# Nanobody substitutions against a bacterial AraC-like ligand binding domain

The target was a bacterial AraC-like ligand binding domain-containing protein.

Target sequence: MNKIDFKTFEREALASGHDEALERRWEPNSQQGTHSHPFDAEAVVVQGEMWLTCKGTTRHLLPGDTFTLERGELHEERYGPVGATYWVARRNAVKREQGASTPDEKSVL

Starting nanobody, numbered sequentially rather than by an antibody scheme: QLQLVESGGGLVQAGGSMRLSCAASRNTVNSDMGWHRQAPGKQRELVAKIILDITNYADSVKGRFTISRDNTKNTVYLQMNSLKVEDTAVYYCAAYDLLRGESYWGQGTQVTVSS

Folding the sequences together gives this model.
Amino acid sequence: MNKIDFKTFEREALASGHDEALERRWEPNSQQGTHSHPFDAEAVVVQGEMWLTCKGTTRHLLPGDTFTLERGELHEERYGPVGATYWVARRNAVKREQGASTPDEKSVL
Amino acid sequence: QLQLVESGGGLVQAGGSMRLSCAASRNTVNSDMGWHRQAPGKQRELVAKIILDITNYADSVKGRFTISRDNTKNTVYLQMNSLKVEDTAVYYCAAYDLLRGESYWGQGTQVTVSS
């Protein structure tokens, strides 16, 4: 069995020094306005499609595309007509105050 | 450090098939593994990539080339079918380790497609 699943992604993320990994699922056509969060994020899109806007540049992300966001980086998101799912590894900032964005307490998809 | 070694290139007639292999020196489970090619006088272009079990292909090779991965052998393959003269190039294996932010390249293998 050479299947790669979320648990494998999570194990490697923790081994590389990330604090957590999550599977994030977004509903069709949803939008997230400009926001930021106090952690670094490194992610891979696994299903659907999304548009990520940072610093005035919008990237169209398809399954297999990756993105990174530094803590405090302003961004906004738009999700395609079938939604999107990405796997994300996060590294929390010890020196930052929470408040620019709030991670969901639980992912409900 | 990650080392990538390509093999399987050579001379093949148009319409033929060839399989390239890329052996990695360590686990590449979370790496974006890809094949790129560079024809003489041309810029290097992405041909196919695989991250996790997700594959992507350049339009020019869709339906003809297949990328696959065997994680127990730390090896990525490129099966090339219905080869055309314009597929002639040096083919490079590349890895981008997302979680460590590091990129690695092999030395390349020549593929020559004759008419």
């Amino acid at each position: 069995m050479n299947k790669i699943d979320f648990k494998t992604f999570e194990r490697e993320a923790l081994a590389s020094g990330h604090d957590e990994a999550l599977e994030r699922r977004w509903e069709p056509n949803s939008q997230q306005g400009t926001h930021s969060h106090p952690f670094d994020a490194e992610a891979v899109v696994v299903q659907g499609e999304m548009w990520l806007t940072c610093k005035g540049t919008t990237r169209h992300l398809l399954p297999g595309d990756t993105f990174t966001l530094e803590r405090g980086e302003l961004h906004e998101e738009r999700y395609g007509p079938v939604g999107a799912t990405y796997w994300v590894a996060r590294r929390n900032a010890v020196k930052r105050e929470q408040g620019a964005s709030t991670p969901d307490e639980k992912s409900v998809l | 450090q990650l080392q990538l070694v390509e093999s399987g290139g050579g001379l093949v007639q148009a319409g033929g098939s060839m399989r390239l292999s890329c052996a990695a020196s360590r686990n590449t489970v979370n790496s974006d593994m890809g094949w790129h090619r560079q024809a003489p006088g041309k810029q290097r272009e992405l041909v196919a990539k695989i991250i996790l079990d997700i594959t992507n292909y350049a339009d020019s090779v869709k339906g003809r080339f297949t990328i696959s991965r065997d994680n127990t052998k730390n090896t990525v393959y490129l099966q090339m079918n219905s080869l055309k003269v314009e597929d002639t190039a040096v083919y490079y294996c590349a890895a981008y380790d997302l979680l460590r932010g590091e990129s690695y390249w092999g030395q390349g293998t020549q593929v020559t497609v004759s008419s």

Every structure and every effect on binding described here was computed, not measured in an experiment.

## Trial 1: I51L, Y96V and R100P

The starting nanobody was the first template, the best design so far, and received I51L, Y96V and R100P. Its Ile51 in CDR2 lay against target Val44 and Gly64, while in CDR3 Tyr96 grazed target Thr66 and Arg100 had no steady partner. Predicted affinity decreased sharply. The variant could not be placed reliably on the target, and no single substitution could be blamed.

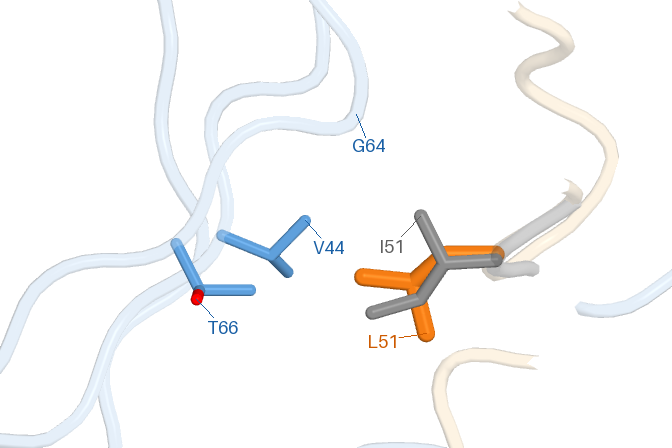
I51L overlaid on the template's pose near target Val44, Gly64 and Thr66, with the old side chain gray, the new one orange and target residues blue. The close-ups each come from a single predicted structure, whose polar contacts are dashed; the description keeps to bonds found in a majority of the models.

## Trial 2: K49V

K49V replaced a CDR2 lysine that formed a salt bridge with target Asp65 and a hydrogen bond to the backbone of target Gly64. The modelled interaction got much weaker, and no dependable pose emerged. Valine is short and uncharged and can make neither bond, which probably explained the loss.

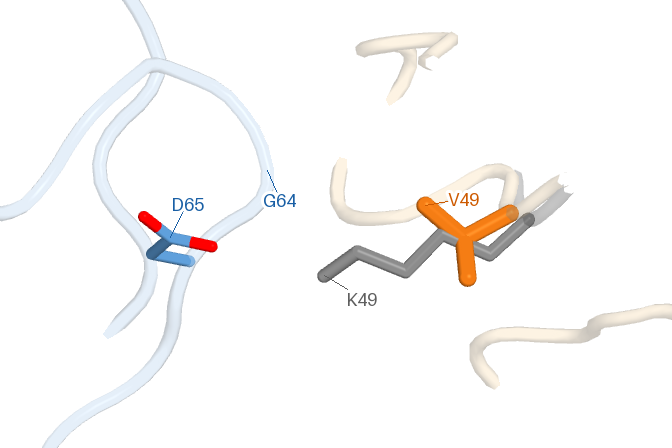
K49V overlaid on the template's pose beside target Gly64 and Asp65.

## Trial 3: L98I

In CDR3, L98I changed a leucine resting on target Glu42, Ala43 and Thr66, all strand residues. This was predicted to weaken binding. Ile98 kept target Thr66 but exchanged Glu42 and Ala43 for Val44, and binder Asn27 gained a hydrogen bond to target Glu12. Isoleucine branches closer to the backbone than leucine and may have covered the strands less well.

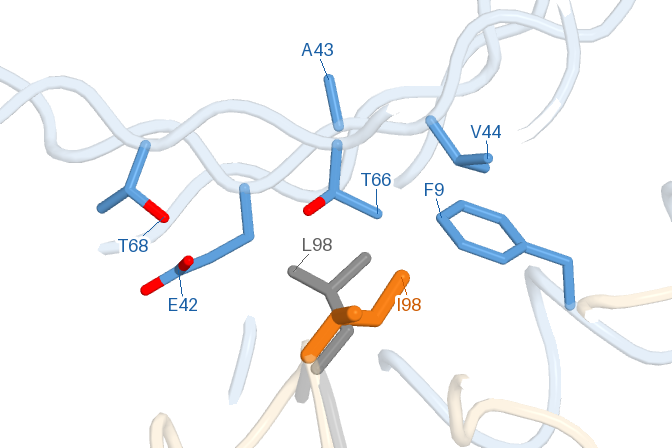
L98I among target Glu42, Ala43, Val44 and Thr66.

## Trial 4: D53G

Asp53 in CDR2 leaned on target Lys3 and hydrogen-bonded to the backbone of target Ile4. With D53G, predicted affinity decreased greatly, and the binding geometry became uncertain. Removing the side chain may have both released an anchor near the target's N-terminus and loosened the loop.

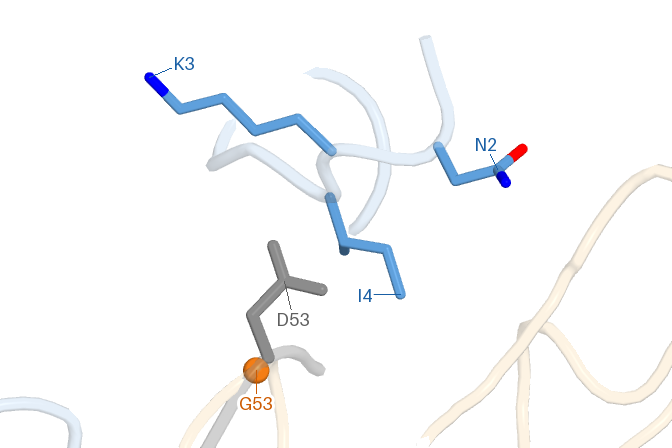
D53G overlaid on the template's pose near target Asn2, Lys3 and Ile4.

## Trial 5: N27G, L98P and R100H

N27G, L98P and R100H came together. Binder Asn27 in CDR1 had brushed target Glu12, Leu98 had covered target Glu42, Ala43 and Thr66, and binder Arg100 had lacked a lasting contact. The modelled interaction became far weaker, with no trustworthy pose. Proline restricts the backbone and might have distorted CDR3, but its effect was not isolated.

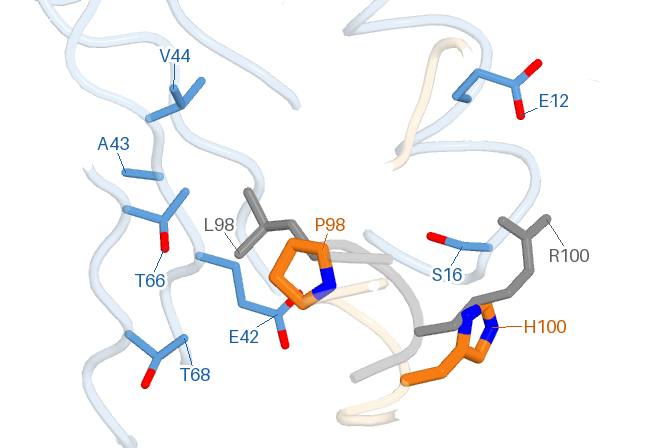
L98P and R100H overlaid on the template's pose near target Glu12, Ser16, Glu42 and Thr66.

## Trial 6: L98S

L98S put a small polar residue where the binder's leucine met target Glu42, Ala43 and Thr66. It was predicted to weaken binding severely, and the complex could not be modelled with confidence. Serine cost more than isoleucine had, suggesting that this position needed nonpolar bulk.

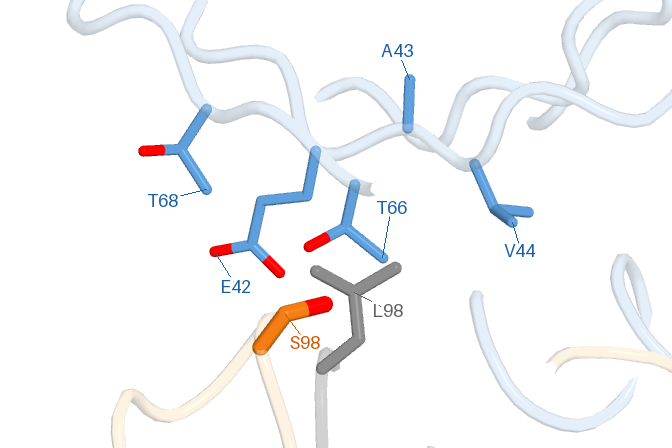
L98S overlaid on the template's pose by target Glu42, Ala43, Val44 and Thr66.

## Trial 7: L99I

L99I altered the next CDR3 leucine, which contacted target Phe9, Glu12 and Ala13 on a helix and His18 in a loop. Predicted affinity decreased. Ile99 touched target Ala13, Ser16 and His18 but lost Phe9 and Glu12. Target Glu12 gained a hydrogen bond from binder Asn27 and a contact with binder Val29, apparently too little to replace leucine's fit along the helix.

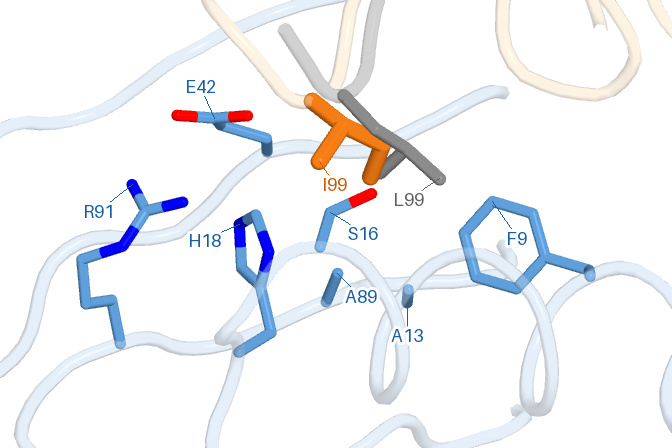
L99I near target Phe9, Ala13, Ser16 and His18.

## Trial 8: N30Y, I54P and L99F

N30Y, I54P and L99F changed one residue in each CDR. Asn30 had touched target Phe9 and Glu12; Ile54, target Val46, Pro63 and Gly64; and Leu99, target Phe9, Glu12, Ala13 and His18. The modelled interaction got much weaker, leaving no reliable contacts to examine. The new rings may have crowded the helix, or proline may have bent CDR2.

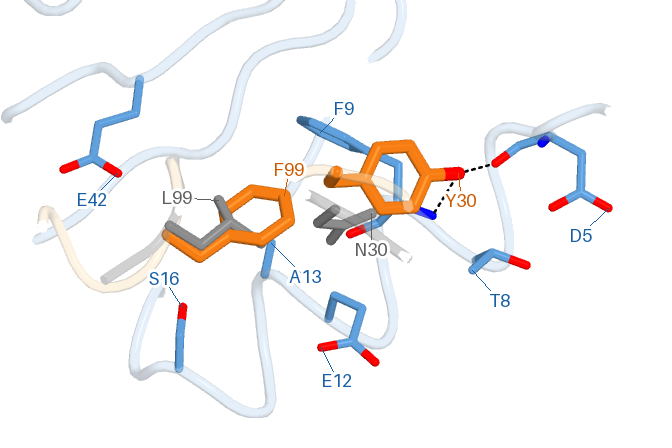
L99F and N30Y near target Thr8, Phe9, Glu12 and Ala13.

## Trial 9: V29F, N30G and S31N

V29F, N30G and S31N rewrote a stretch of CDR1. Val29 had rested on target Ile4 and Thr8, and Asn30 on target Phe9 and Glu12, whereas binder Ser31 had no consistent partner. A large decrease in predicted affinity followed. The nanobody's placement was uncertain, so the contacts offered no explanation.

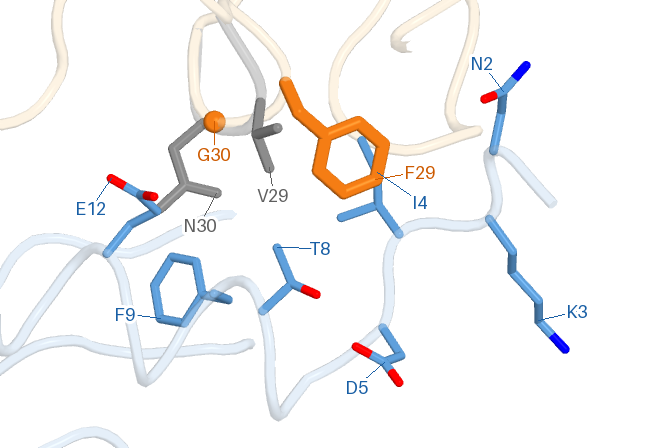
V29F and N30G overlaid on the template's pose near target Ile4, Thr8, Phe9 and Glu12.

## Trial 10: D32G

D32G removed a CDR1 side chain that only skimmed target Gly64. The substitution was predicted to weaken binding, and no clear pose was found. So marginal a contact hardly explained the result; glycine may instead have made the loop too flexible.

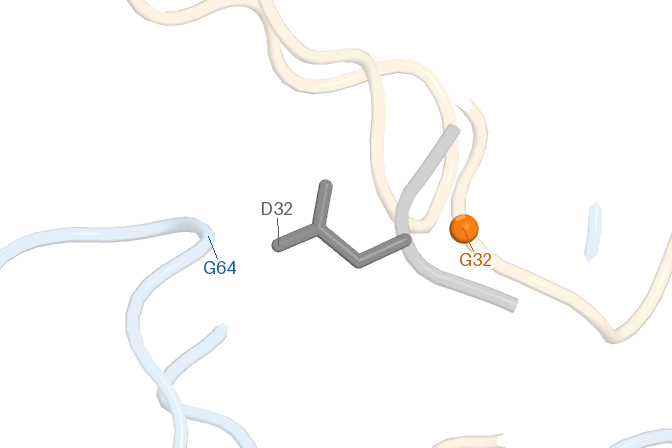
D32G beside target Gly64.

## Trial 11: L98F

Still on the starting template, L98F placed an aromatic ring where leucine met target Glu42, Ala43 and Thr66. Predicted affinity increased, and this variant became the template. Phe98 kept those partners and also reached target Phe9 and Val44. The broader side chain probably filled a hydrophobic space between helix and strands that leucine, isoleucine and serine could not span.

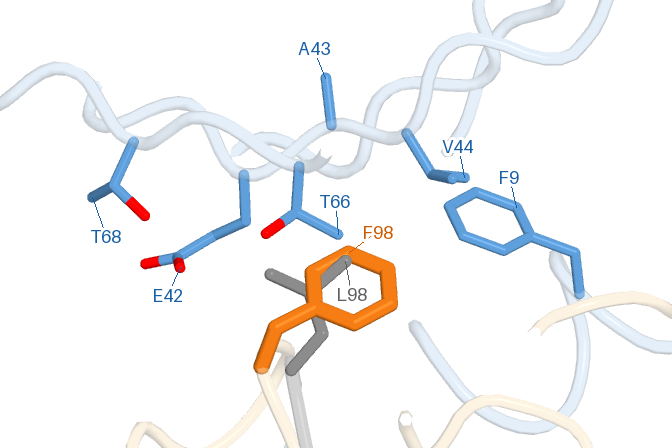
L98F among target Phe9, Glu42, Ala43, Val44 and Thr66.

## Trial 12: N30R, I54Q and F98R

N30R, I54Q and F98R were applied to the new template. There, Asn30 contacted target Phe9 and Glu12, Ile54 met target Pro63 and Gly64, and Phe98 bridged target Phe9 and the strands. The modelled interaction got far weaker, without a credible pose. Burying arginine's charge in the phenylalanine's site was a plausible cost, although the other substitutions could have contributed.

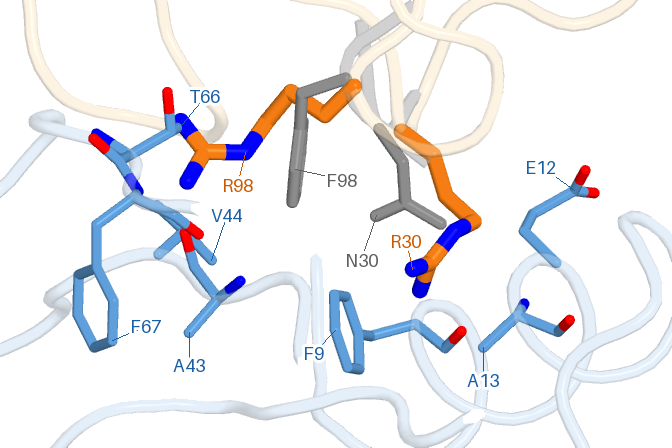
N30R and F98R overlaid on the template's pose near target Phe9, Glu12, Val44 and Thr66.

## Trial 13: N30F, D53P and F98G

This trial combined N30F, D53P and F98G. Asn30 had lain against target Phe9 and Glu12, Asp53 had lightly touched target Asn2, Lys3 and Ile4, and Phe98 had covered target Phe9, Glu42, Ala43, Val44 and Thr66. Predicted affinity decreased steeply, and the pose was unresolved. Losing the ring at position 98 probably mattered, but proline and glycine could also have reshaped their loops.

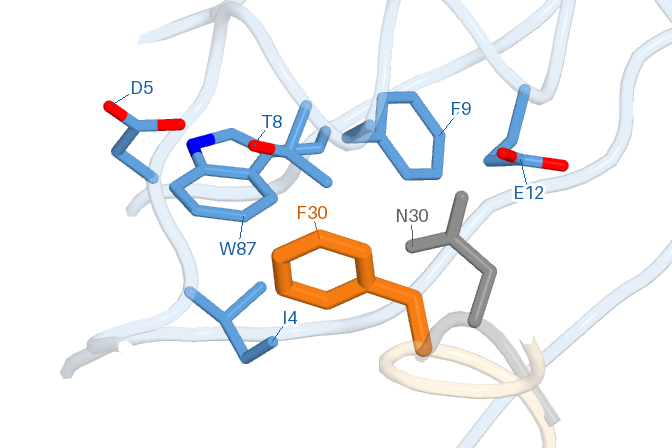
N30F overlaid on the template's pose near target Phe9, Glu12 and Trp87.

## Trial 14: I51Y

I51Y enlarged the CDR2 residue lying on target Val44 and Gly64. The modelled interaction got weaker. Tyr51 retained target Val44 but lost Gly64, suggesting that, with this template's surrounding residues, the ring fitted less well than isoleucine.

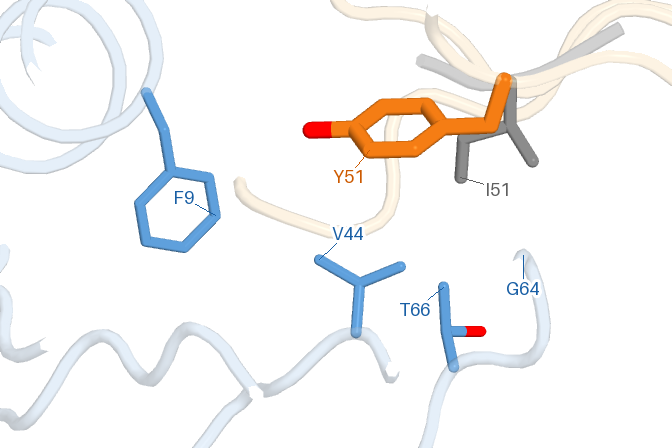
I51Y near target Phe9, Val44, Gly64 and Thr66.

## Trial 15: K49H, I51Y and R100F

Here I51Y was joined by K49H and R100F. In the template, Lys49 just reached target Gly64, Ile51 sat on target Val44 and Gly64, and Arg100 rested against target Ser16. The combination was predicted to weaken binding greatly, and gave no convincing pose. Since it fared worse than I51Y alone, one or both added substitutions probably carried a further cost.

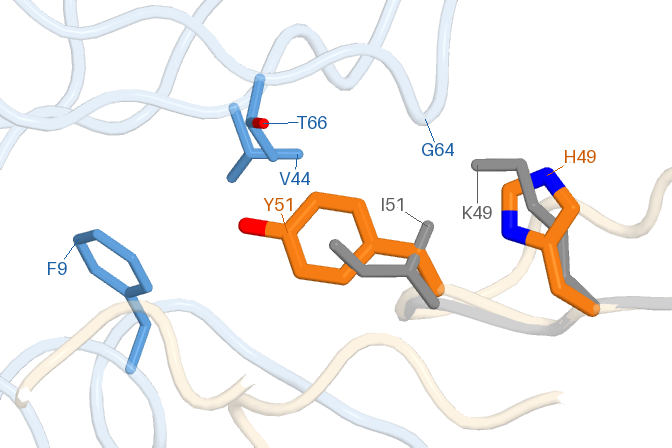
I51Y and K49H overlaid on the template's pose near target Val44, Gly64 and Thr66.

## Trial 16: D32I

D32I replaced a CDR1 aspartate that had no stable target contact in this template. Predicted affinity was essentially unchanged, and the substitution was not kept. Ile32 made only glancing contact with target Thr66. Taken with D32G, this hinted that having a side chain here mattered more than its charge.

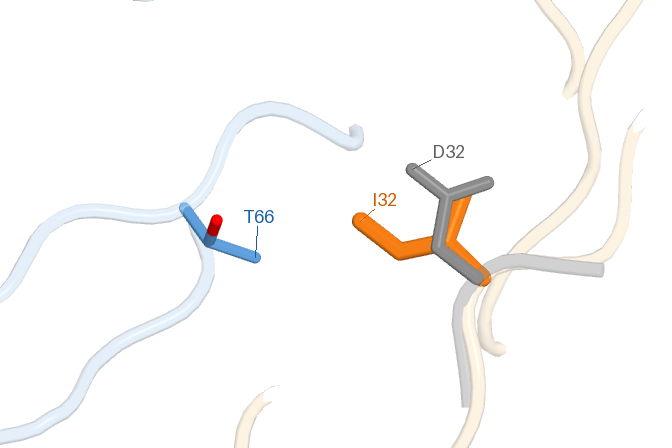
D32I beside target Thr66.

## Trial 17: L99Y

L99Y introduced a ring where the binder's leucine touched target Phe9, Glu12, Ala13 and His18. Predicted affinity decreased. Like isoleucine earlier, Tyr99 contacted target Ala13, Ser16 and His18 while losing Phe9 and Glu12. Binder Asn30 gained a hydrogen bond to the backbone of target Phe9, but binder Phe98 lost its contact with that residue, and Arg100 left target Ser16. The bulkier side chain seemingly disturbed its CDR3 neighbours.

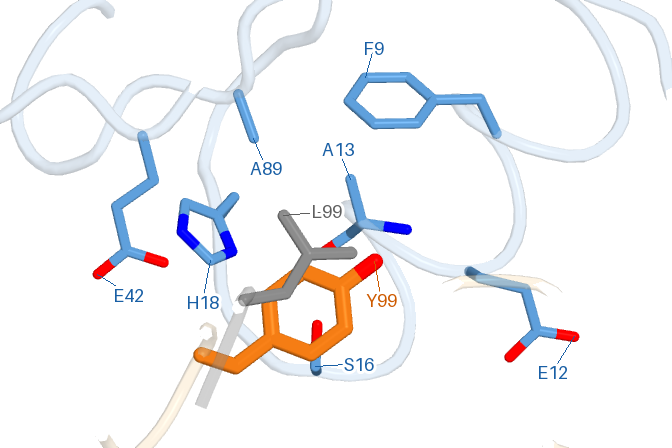
L99Y near target Phe9, Glu12, Ala13, Ser16 and His18.

## Trial 18: V29Y, D32I and I51Y

V29Y, D32I and I51Y were made together. In the template, Val29 touched target Ile4, Asp32 had no regular partner, and Ile51 met target Val44 and Gly64. The modelled interaction got much stronger, and this variant became the template.

Tyr29 hydrogen-bonded to target Asp5, Ile32 settled against target Thr66, and Tyr51 lay on target Val44. Binder Asn56 gained a hydrogen bond to the backbone of target Pro63, while binder Leu52, Ile54 and Phe98 lost contact with target Ile4, Gly64 and Glu42, respectively. Alone, D32I had been neutral and I51Y unfavorable, and V29Y was never isolated. The gain may therefore have come from the new hydrogen bonds, from a joint adjustment of the fit, or both.

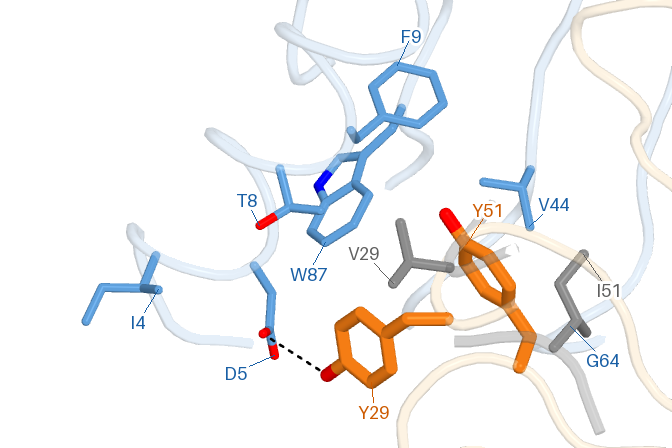
I51Y and V29Y near target Ile4, Asp5, Val44 and Gly64.

## Trial 19: Y29F, Y51N and R100A

Y29F, Y51N and R100A altered the tyrosine bonded to target Asp5, the tyrosine on target Val44 and the arginine against target Ser16. Predicted affinity decreased sharply, so the template stood. No reliable pose remained. Removing a hydroxyl, a ring and a long side chain probably undid their contacts, though the costs could not be separated.

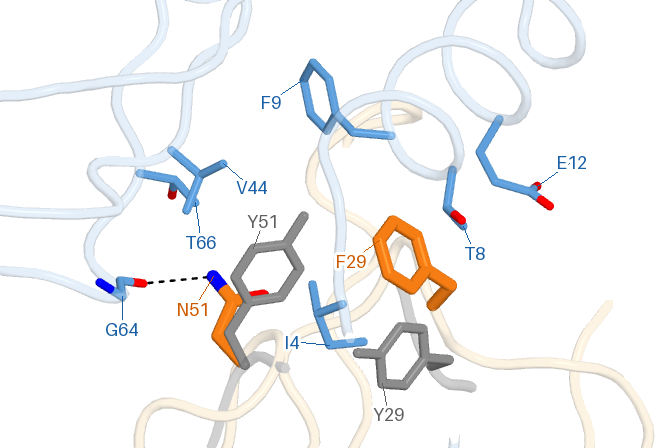
Y29F and Y51N near target Ile4, Thr8, Val44 and Gly64.

## What the predictions favored

The best design came from trial 18 and carried V29Y, D32I, I51Y and L98F. Its interface was confidently modelled, and its predicted affinity was far above that of the start.

Final sequence: QLQLVESGGGLVQAGGSMRLSCAASRNTYNSIMGWHRQAPGKQRELVAKIYLDITNYADSVKGRFTISRDNTKNTVYLQMNSLKVEDTAVYYCAAYDFLRGESYWGQGTQVTVSS

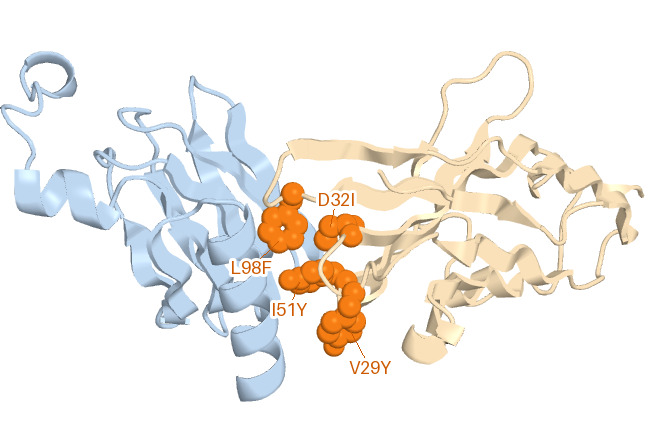
The whole final complex, with the target pale blue, the binder pale orange and side chains that differ from the start as orange spheres.

In CDR3, the predictions favored hydrophobic residues of particular shapes. Position 98 did best with phenylalanine, spanning target Phe9, Val44 and Thr66. Position 99 preferred leucine, lying along target Phe9, Glu12 and Ala13, to isoleucine or tyrosine.

Around this core, they favored a lysine at binder position 49 to pair with target Asp65 and, as a set, Tyr29 bonding to target Asp5, Ile32 on target Thr66 and Tyr51 on target Val44. CDR2 added nonpolar packing through Leu52, on target Asp5 and Trp87, and Ile54, on target Met1, Val46 and Pro63, along with Asn56's bond to the target backbone, although none of these three was varied alone.

The predictions argued against a small polar residue at binder position 98, valine at 49, glycine at 32 or 53, and Tyr51 without its accompanying substitutions. Every variant that put proline into a binding loop also fared much worse, though always alongside other changes.